The target is UPF0270 protein NTHI1129 from Haemophilus influenzae.

Target sequence: MIIPWQELEAETLDNIVESVILREGTDYGIEELSLNQKKQLLLTQIRNGIALIVWSELHESIDIKNKTEFLKQECKEQECQMN

Starting nanobody, numbered sequentially along the chain: EVQLLESGGGEVQPGGSLRLSCAASGFTFSTAIMSWYRQAPGKQREWVSTIFKTGTTNYAESVKGRFTISRDNAKNTLYLQMSSLRAEDTAVYYCAKRHITSEGGTYYLRPYWGQGTLVTVKP

Co-folded model of the target and the binder:
């Protein structure tokens, strides 16, 4: 399920974004961006609809996914078949 | 303490209409994410609809155009208006309040379930 970012209080949204960045804890963000800079980039992507806040019913967890990747995953899980 | 009291279930004819209500207490209803779920005998629980505090609504494909979720924040009540009912809509319908929790740096959207109300489509 996609959660509209407008549904979250600003503090809650900020905390979710921060937790996702910290949980990823990866070297892939080695462009020397601060935590605050990473947060602002991700928040901008969320507000622009490039990134989506999603809820997994199976895991009951909230994650942030790229819109394009999320749509591809949905297609695979539905076993998209060509006729 | 979160309390959810569903009502309005009953027997209806195919093609009929029914309005479910869920009286809520123990939390700030006006900002809560609220959902309806249903479970038919022998089937898995199925998501039906969600309403967000902004009034944005989402529906399962199986009920789009037939069901309408709404809320009355003044009465702390969630509604599900069901129309064009079919036999496959027969189920126990559950009101659910969602809340966000944090465990180990991961955020969860956890449900708080009501007791359910039975809807039977057929005499």
């Amino acid at each position: 399920m996609i959660i509209p970012w407008q549904e979250l209080e600003a503090e809650t949204l900020d905390n979710i974004v921060e937790s996702v960045i910290l949980r990823e804890g990866t070297d892939y963000g080695i462009e020397e961006l601060s935590l605050n800079q990473k947060k602002q980039l991700l928040l901008t992507q969320i507000r622009n609809g490039i990134a989506l806040i999603v809820w997994s019913e199976l895991h009951e967890s909230i994650d942030i996914k790229n819109k394009t990747e999320f749509l591809k995953q949905e297609c695979k899980e539905q076993e998209c078949q060509m006729n | 303490e979160v309390q959810l009291l569903e009502s309005g279930g009953g027997e209806v004819q195919p093609g009929g209409s029914l309005r479910l209500s869920c009286a809520a207490s123990g939390f700030t209803f006006s900002t809560a994410i609220m959902s309806w779920y249903r479970q038919a005998p022998g089937k898995q629980r199925e998501w039906v609809s969600t309403i967000f505090k902004t009034g944005t609504t989402n529906y399962a494909e199986s009920v789009k155009g037939r069901f309408t979720i709404s809320r009355d924040n003044a009465k702390n009540t969630l509604y599900l208006q069901m129309s064009s009912l079919r036999a496959e809509d027969t189920a126990v319908y559950y009101c659910a309040k969602r809340h966000i929790t944090s465990e180990g740096g991961t955020y969860y959207l956890r449900p708080y379930w009501g007791q359910g109300t039975l809807v039977t489509v057929k005499p």

All structures and outcomes described here are computed predictions, and none comes from an experiment.

Problem: The starting nanobody is the first incumbent, the design to beat. How does it fare with N58H+E103D, in CDR2 and CDR3?

Solution: The variant is an equally poor predicted binder. Histidine brings a ring to position 58, and aspartate shortens the acidic side chain at 103. Neither design can be placed on the target with confidence, so there are no contacts to compare. The start remains the incumbent.

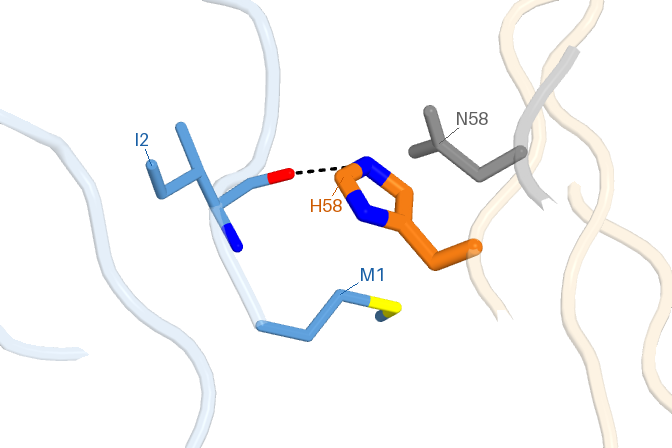
N58H beside target M1 and I2, with the old side chain gray, the new one orange and target residues blue. Dashes in these pictures mark polar contacts in a single prediction; the text goes by what most predictions agree on, which may be fewer bonds.

Problem: What happens when T54Y puts an aromatic ring into CDR2?

Solution: Predicted binding stays about the same, and T54 is retained. Tyrosine offers more surface than threonine, but the binder's placement is uncertain with either residue.

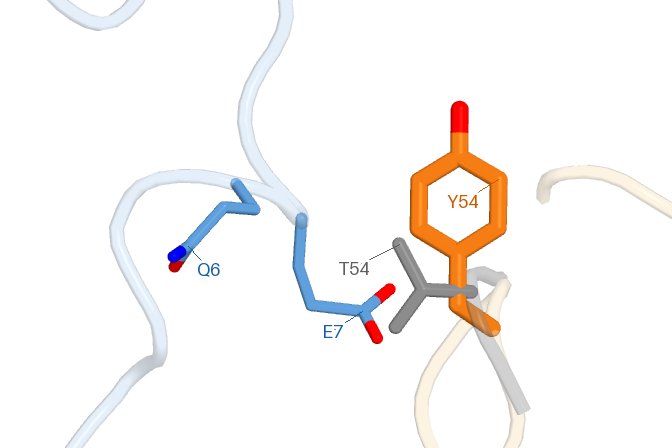
T54Y shown with target Q6 and E7.

Problem: F52A+Y107L replaces aromatic side chains in CDR2 and CDR3 with aliphatic ones. How does this variant compare?

Solution: It does just as poorly in the prediction and is set aside. With no reliable arrangement before or after, the tie says little about whether these rings matter in a formed interface.

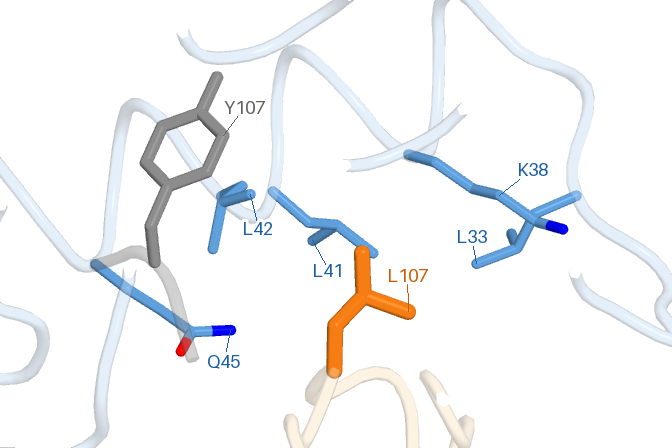
Y107L with target L33, K38, L41, L42 and Q45, the old binder laid onto the new pose.

Problem: K53Y+Y107H trades a CDR2 charge for a ring and makes a CDR3 ring smaller. What is the result?

Solution: The modelled interaction is as poor as before, and the incumbent stays. Again the complex is too uncertain for contacts to explain anything.

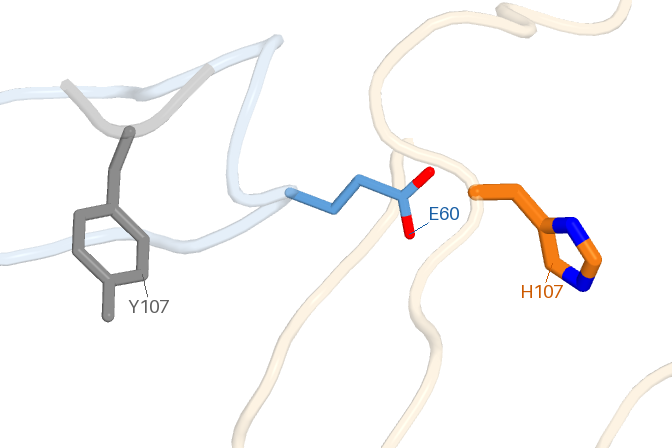
Y107H near target E60, with the old binder superimposed on the new pose.

Problem: N58Q+L109A lengthens an amide in CDR2 and trims a hydrophobic side chain in CDR3. How does the prediction respond?

Solution: The variant comes out ahead and becomes the incumbent. The binder now has a credible position. Its Q58 rests against target M1 and hydrogen bonds to the backbone of target I2. Its A109 nestles against target W55 and I62 and makes a main-chain hydrogen bond with the backbone of target E60. Glutamine may supply extra reach, while alanine may let the backbones approach closely, but neither substitution can be credited alone.

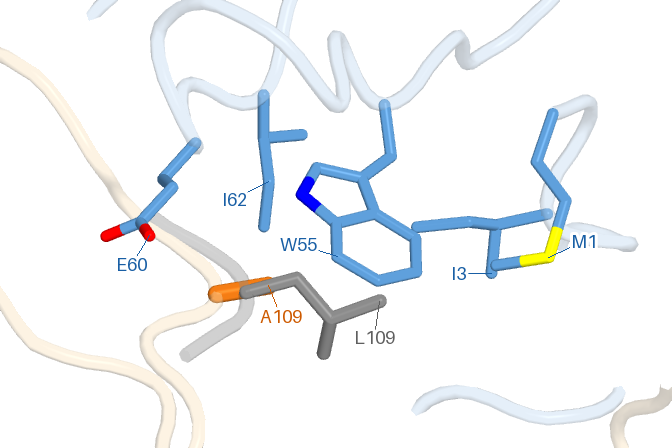
L109A among target M1, I3, W55, E60 and I62.

Problem: What does T56S+T106I, replacing a threonine each in CDR2 and CDR3, do to this incumbent?

Solution: It makes little difference to predicted binding and is not adopted. Binder T56 hydrogen bonds to target E7, which serine only grazes. At 106, a hydrogen bond to target R23 gives way to nonpolar contact with the same residue. The salt bridge from binder K53 to target E9 also disappears. These effects may be small, or they may offset one another.

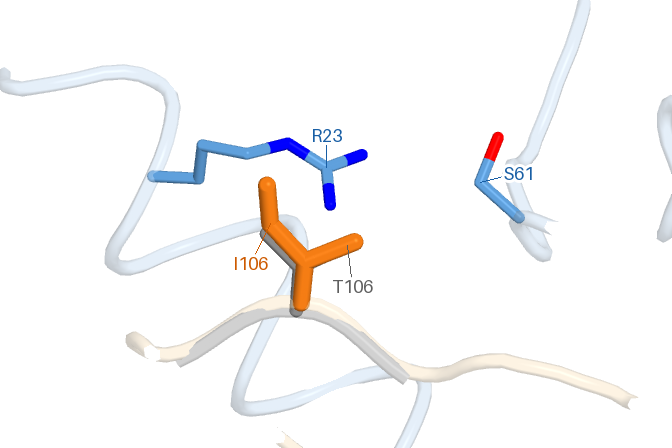
T106I next to target R23 and S61.

Problem: R110E reverses a charge in CDR3. Where does that leave the design?

Solution: It is roughly level with the incumbent in the prediction, and R110 stays. The arginine forms a salt bridge with target E60, which glutamate cannot do, and the variant no longer has a dependable placement. Like charges might be expected to carry a penalty, so the contacts do not explain the tie.

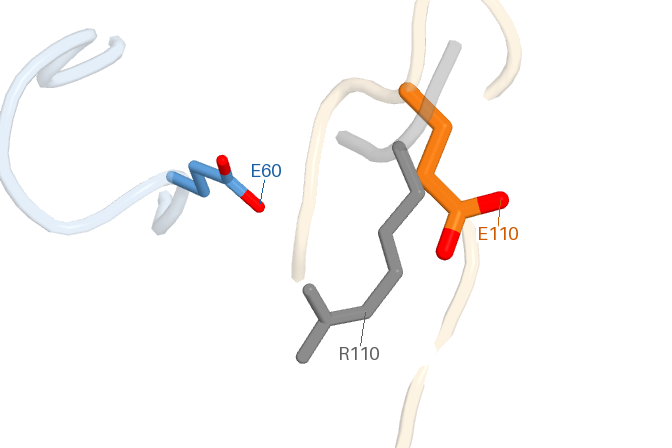
R110E alongside target E60.

Problem: How does T106I+A109Y, with both substitutions in CDR3, compare with the incumbent?

Solution: It is predicted to bind worse and is dropped. In the incumbent, T106 hydrogen bonds to target R23, and A109 sits against target W55 and I62 while pairing with the target backbone at E60. The variant cannot be positioned reliably. Because T106I is tolerated alongside T56S, suspicion falls on the tyrosine, which may be too large for a site where backbones meet.

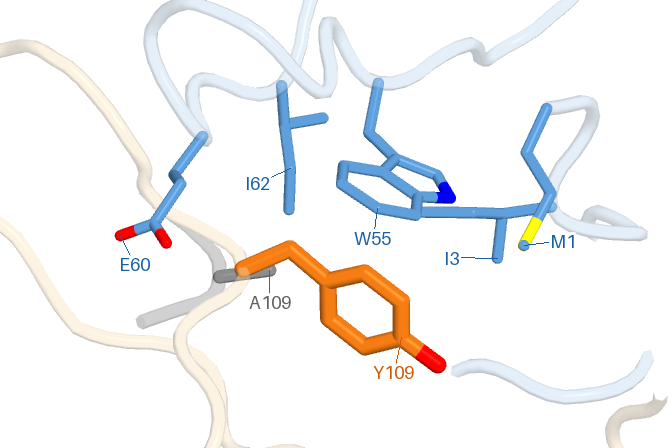
A109Y with target M1, I3, W55, E60 and I62.

Problem: K53R exchanges one positive side chain for another in CDR2. What follows?

Solution: The modelled interaction is essentially unchanged, so K53 is kept. Lysine lies against target E7 and forms a salt bridge with target E9. Arginine instead hydrogen bonds to the backbone of target Q6 and E7, while the binder's main-chain bond to E7 persists. One polar arrangement seems to stand in for the other.

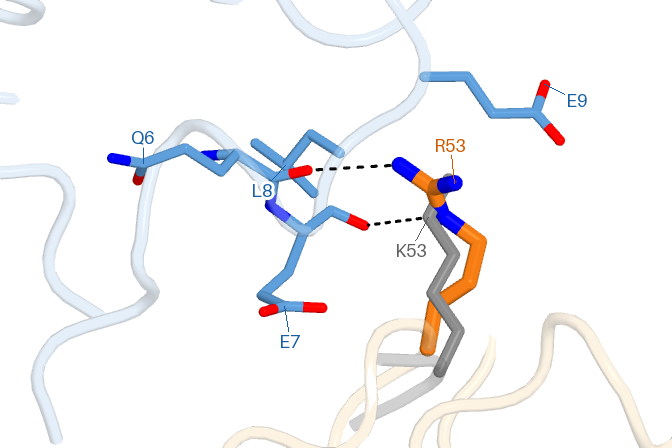
K53R beside target Q6, E7, L8 and E9.

Problem: R98M+T106I makes CDR3 more hydrophobic. How does this variant do?

Solution: It is a better predicted binder and takes over as incumbent. M98 keeps the arginine's contact with target W55 but gives up its salt bridge to target E57, and I106 leans on target R23 where threonine made a hydrogen bond. In the binder's framework, Y37 lets go of target E57, while W47 gains contact with target W55 and a main-chain hydrogen bond to target E57. The backbone of binder A109 also bonds to target W55.

A flexible, uncharged methionine may suit that tryptophan's surroundings. T106I has brought no gain in other pairings, which hints at R98M, but no variant tests either alone.

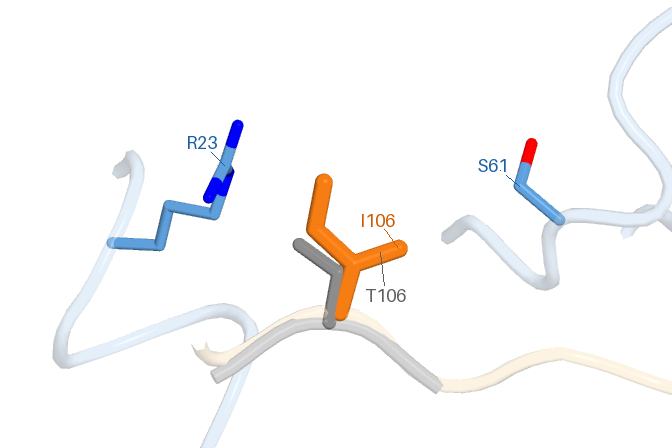
T106I shown with target R23 and S61.

Problem: What is the effect of placing valines in CDR3 with A109V+P111V?

Solution: The variant is predicted to bind about as well, and the incumbent stands. V109 still touches target W55 and I62 but lacks alanine's main-chain hydrogen bonds to target W55 and E60. V111 meets target W55, whereas proline only brushes target E60. Binder W47 loses its hold on target M1, W55 and E57, while new contacts include a salt bridge from binder R45 to target E57 and a hydrogen bond from binder Y107 to target N15. Gains and losses appear to balance.

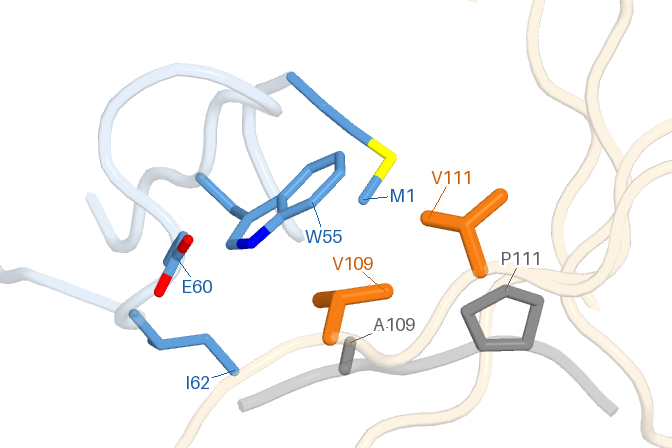
A109V+P111V among target M1, W55, E60 and I62.

Problem: Q58Y+I106Y introduces tyrosine into both CDR2 and CDR3. How does it compare?

Solution: The modelled interaction gets weaker, and neither substitution is kept. Y58 preserves the contact with target M1 and the hydrogen bond to the backbone of target I2, and also presses on I2. Y106 still lies against target R23. The cost may arise elsewhere: despite some new polar contacts, binder K53 loses its salt bridge to target E9, binder T54 its packing with target E7, and binder W47 its bond to target E57. The larger rings may shift how the binder sits.

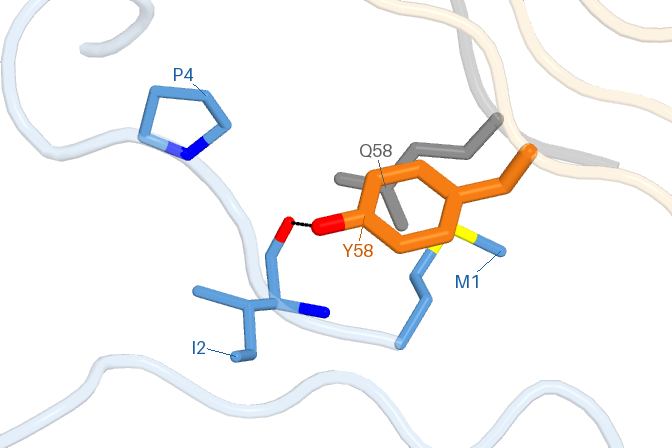
Q58Y near target M1, I2 and P4.

Problem: T56H swaps a small hydroxyl-bearing side chain in CDR2 for an imidazole. What comes of it?

Solution: Neither design clearly leads in the prediction, so T56 remains. Histidine exchanges the hydrogen bond to target E7 for contact with target P4. Binder W47 slips off target W55, and binder I100 and A109 off target I62. Together with the serine variant, this suggests that the hydrogen bond from position 56 is dispensable.

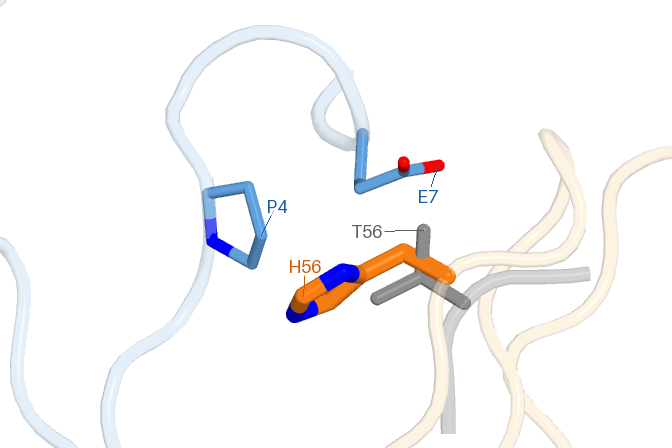
T56H with target P4 and E7.

Problem: K53N+P111R removes a positive charge from CDR2 and adds one to CDR3. How does the design fare?

Solution: It comes out far behind in the prediction and is discarded. The incumbent's K53 lies along target E7 and pairs with target E9, while its P111 scarcely reaches target E60. The variant has no trustworthy placement. Short, neutral asparagine cannot make the salt bridge, and replacing proline may alter the shape of CDR3. Either or both could be responsible.

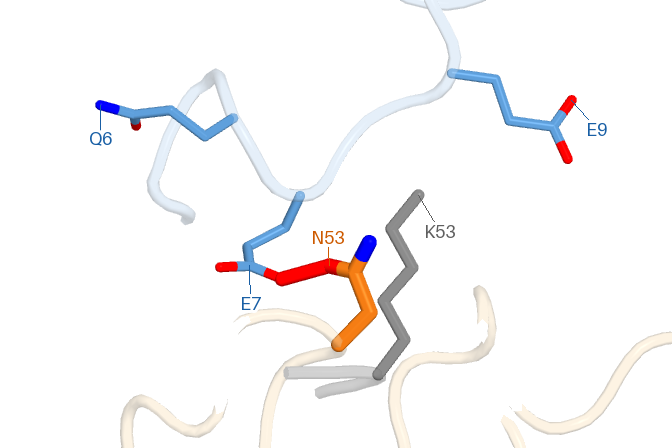
K53N beside target Q6, E7 and E9.

Problem: What does Q58R, a longer and positively charged side chain in CDR2, do?

Solution: The modelled interaction gets stronger, making this variant the incumbent. R58 retains glutamine's contact with target M1 and its hydrogen bond to the backbone of target I2, and extends to target P4. Binder W47 loses its main-chain bond to target E57. Here the gain belongs to a single substitution. No salt bridge appears at 58, so the likely benefit is a long, flexible chain that covers more of the target's N-terminal segment while still donating a hydrogen bond.

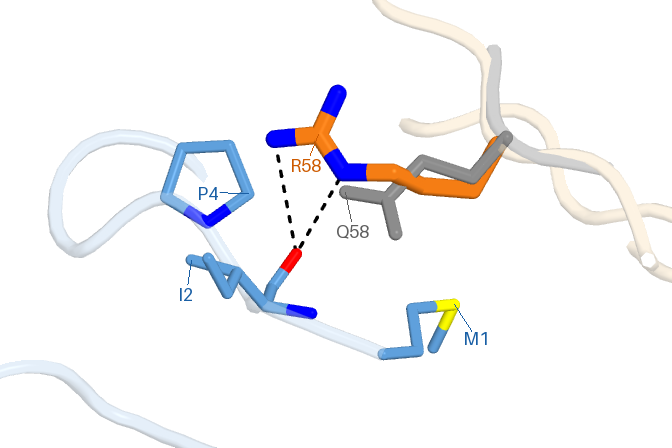
Q58R next to target M1, I2 and P4.

Problem: Y108I replaces a CDR3 ring with a branched aliphatic side chain. What is the outcome?

Solution: The variant is a far poorer predicted binder, and Y108 stays. Tyrosine spans target E60 and S61, whereas isoleucine reaches only E60. Farther away, binder R58 loses its hydrogen bond to target I2, and binder W47 leaves target M1 and W55. New contacts from binder T31 to target E9 and binder Y37 to target E57 do not compensate. The broad ring may steady CDR3 along the target strand and so help align the rest of the interface.

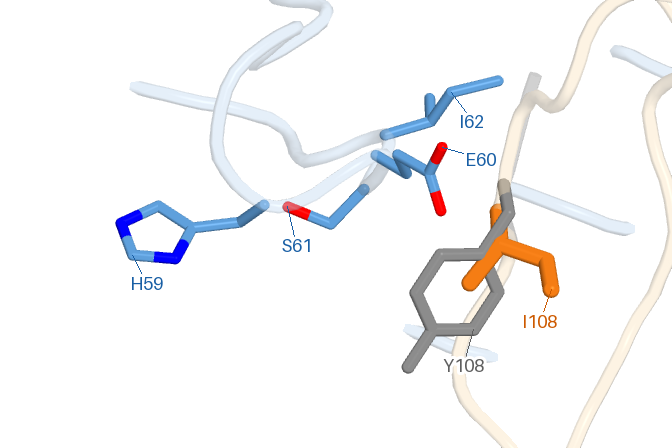
Y108I along target H59, E60, S61 and I62.

Problem: R58W+G105E puts an indole in CDR2 and an acidic side chain in CDR3. How does it compare with the incumbent?

Solution: It is predicted to bind far worse and is not carried forward. W58 touches target M1 and I2 but lacks arginine's hydrogen bond to I2 and its reach to target P4. Binder G105 bonds through its backbone to target R23, whereas E105 bonds to target S19 and merely rests against R23. Binder K53 also loses its salt bridge with target E9. A rigid indole may fit poorly, or the loop may need glycine's flexibility, and this variant cannot separate the two.

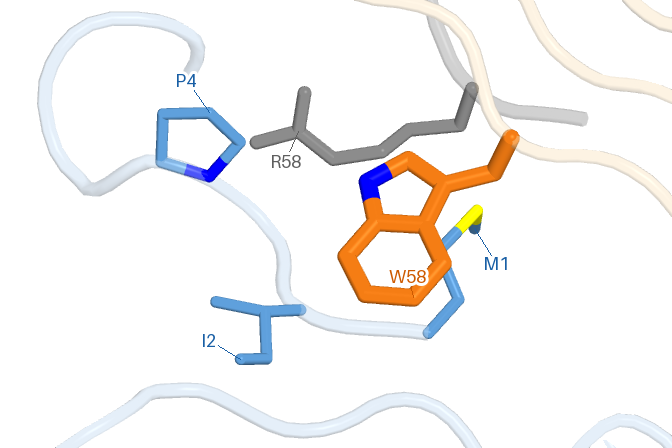
R58W shown with target M1, I2 and P4.

The best design overall carries N58R+R98M+T106I+L109A. It is predicted to bind far better than the start, with moderate confidence in its interface.

Final sequence: EVQLLESGGGEVQPGGSLRLSCAASGFTFSTAIMSWYRQAPGKQREWVSTIFKTGTTRYAESVKGRFTISRDNAKNTLYLQMSSLRAEDTAVYYCAKMHITSEGGIYYARPYWGQGTLVTVKP

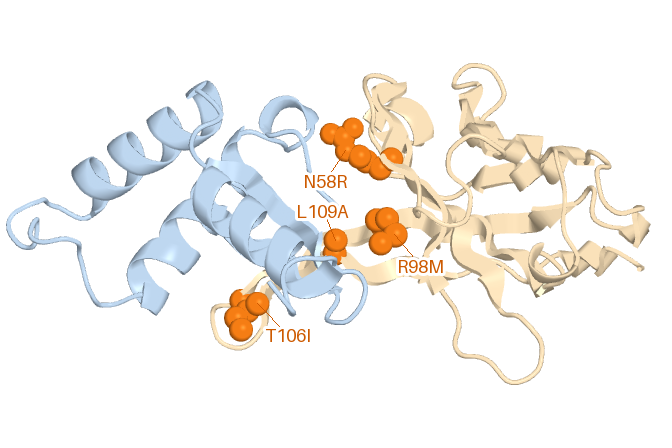
The whole final complex, with the target pale blue, the binder pale orange and side chains that differ from the start as orange spheres.

The predictions favor a binder whose CDR3 runs along the target strand from E60 to I62, pairing backbones through binder Y107 and A109. Position 109 appears to need a small side chain against target W55 and I62: alanine fits, valine is tolerated alongside P111V, and designs with leucine or tyrosine fare poorly. Tyrosine is strongly preferred to isoleucine at 108. Around this core, binder Y107 covers the target helix at N15, I16 and S19, and the hydrophobic pair of binder M98 and I106 is favored against target W55 and R23.

In CDR2, the predictions favor a long, flexible hydrogen bond donor at 58, with arginine the best of those tried. It joins binder F52 and framework W47 around target M1. Lysine or arginine serves at binder position 53, near the target's acidic E7 and E9, and binder T54 hydrogen bonds to target E7. Binder position 56 is more forgiving. Reversing the charge at 110 also leaves predicted binding similar, though the placement becomes uncertain.

The predictions argue most directly against trading the ring at 108 for isoleucine. With less certainty, because the substitutions come in pairs, they also discourage bulk at 109, large aromatics at 58 combined with I106Y or G105E, and losing the charge at 53 together with the proline at 111.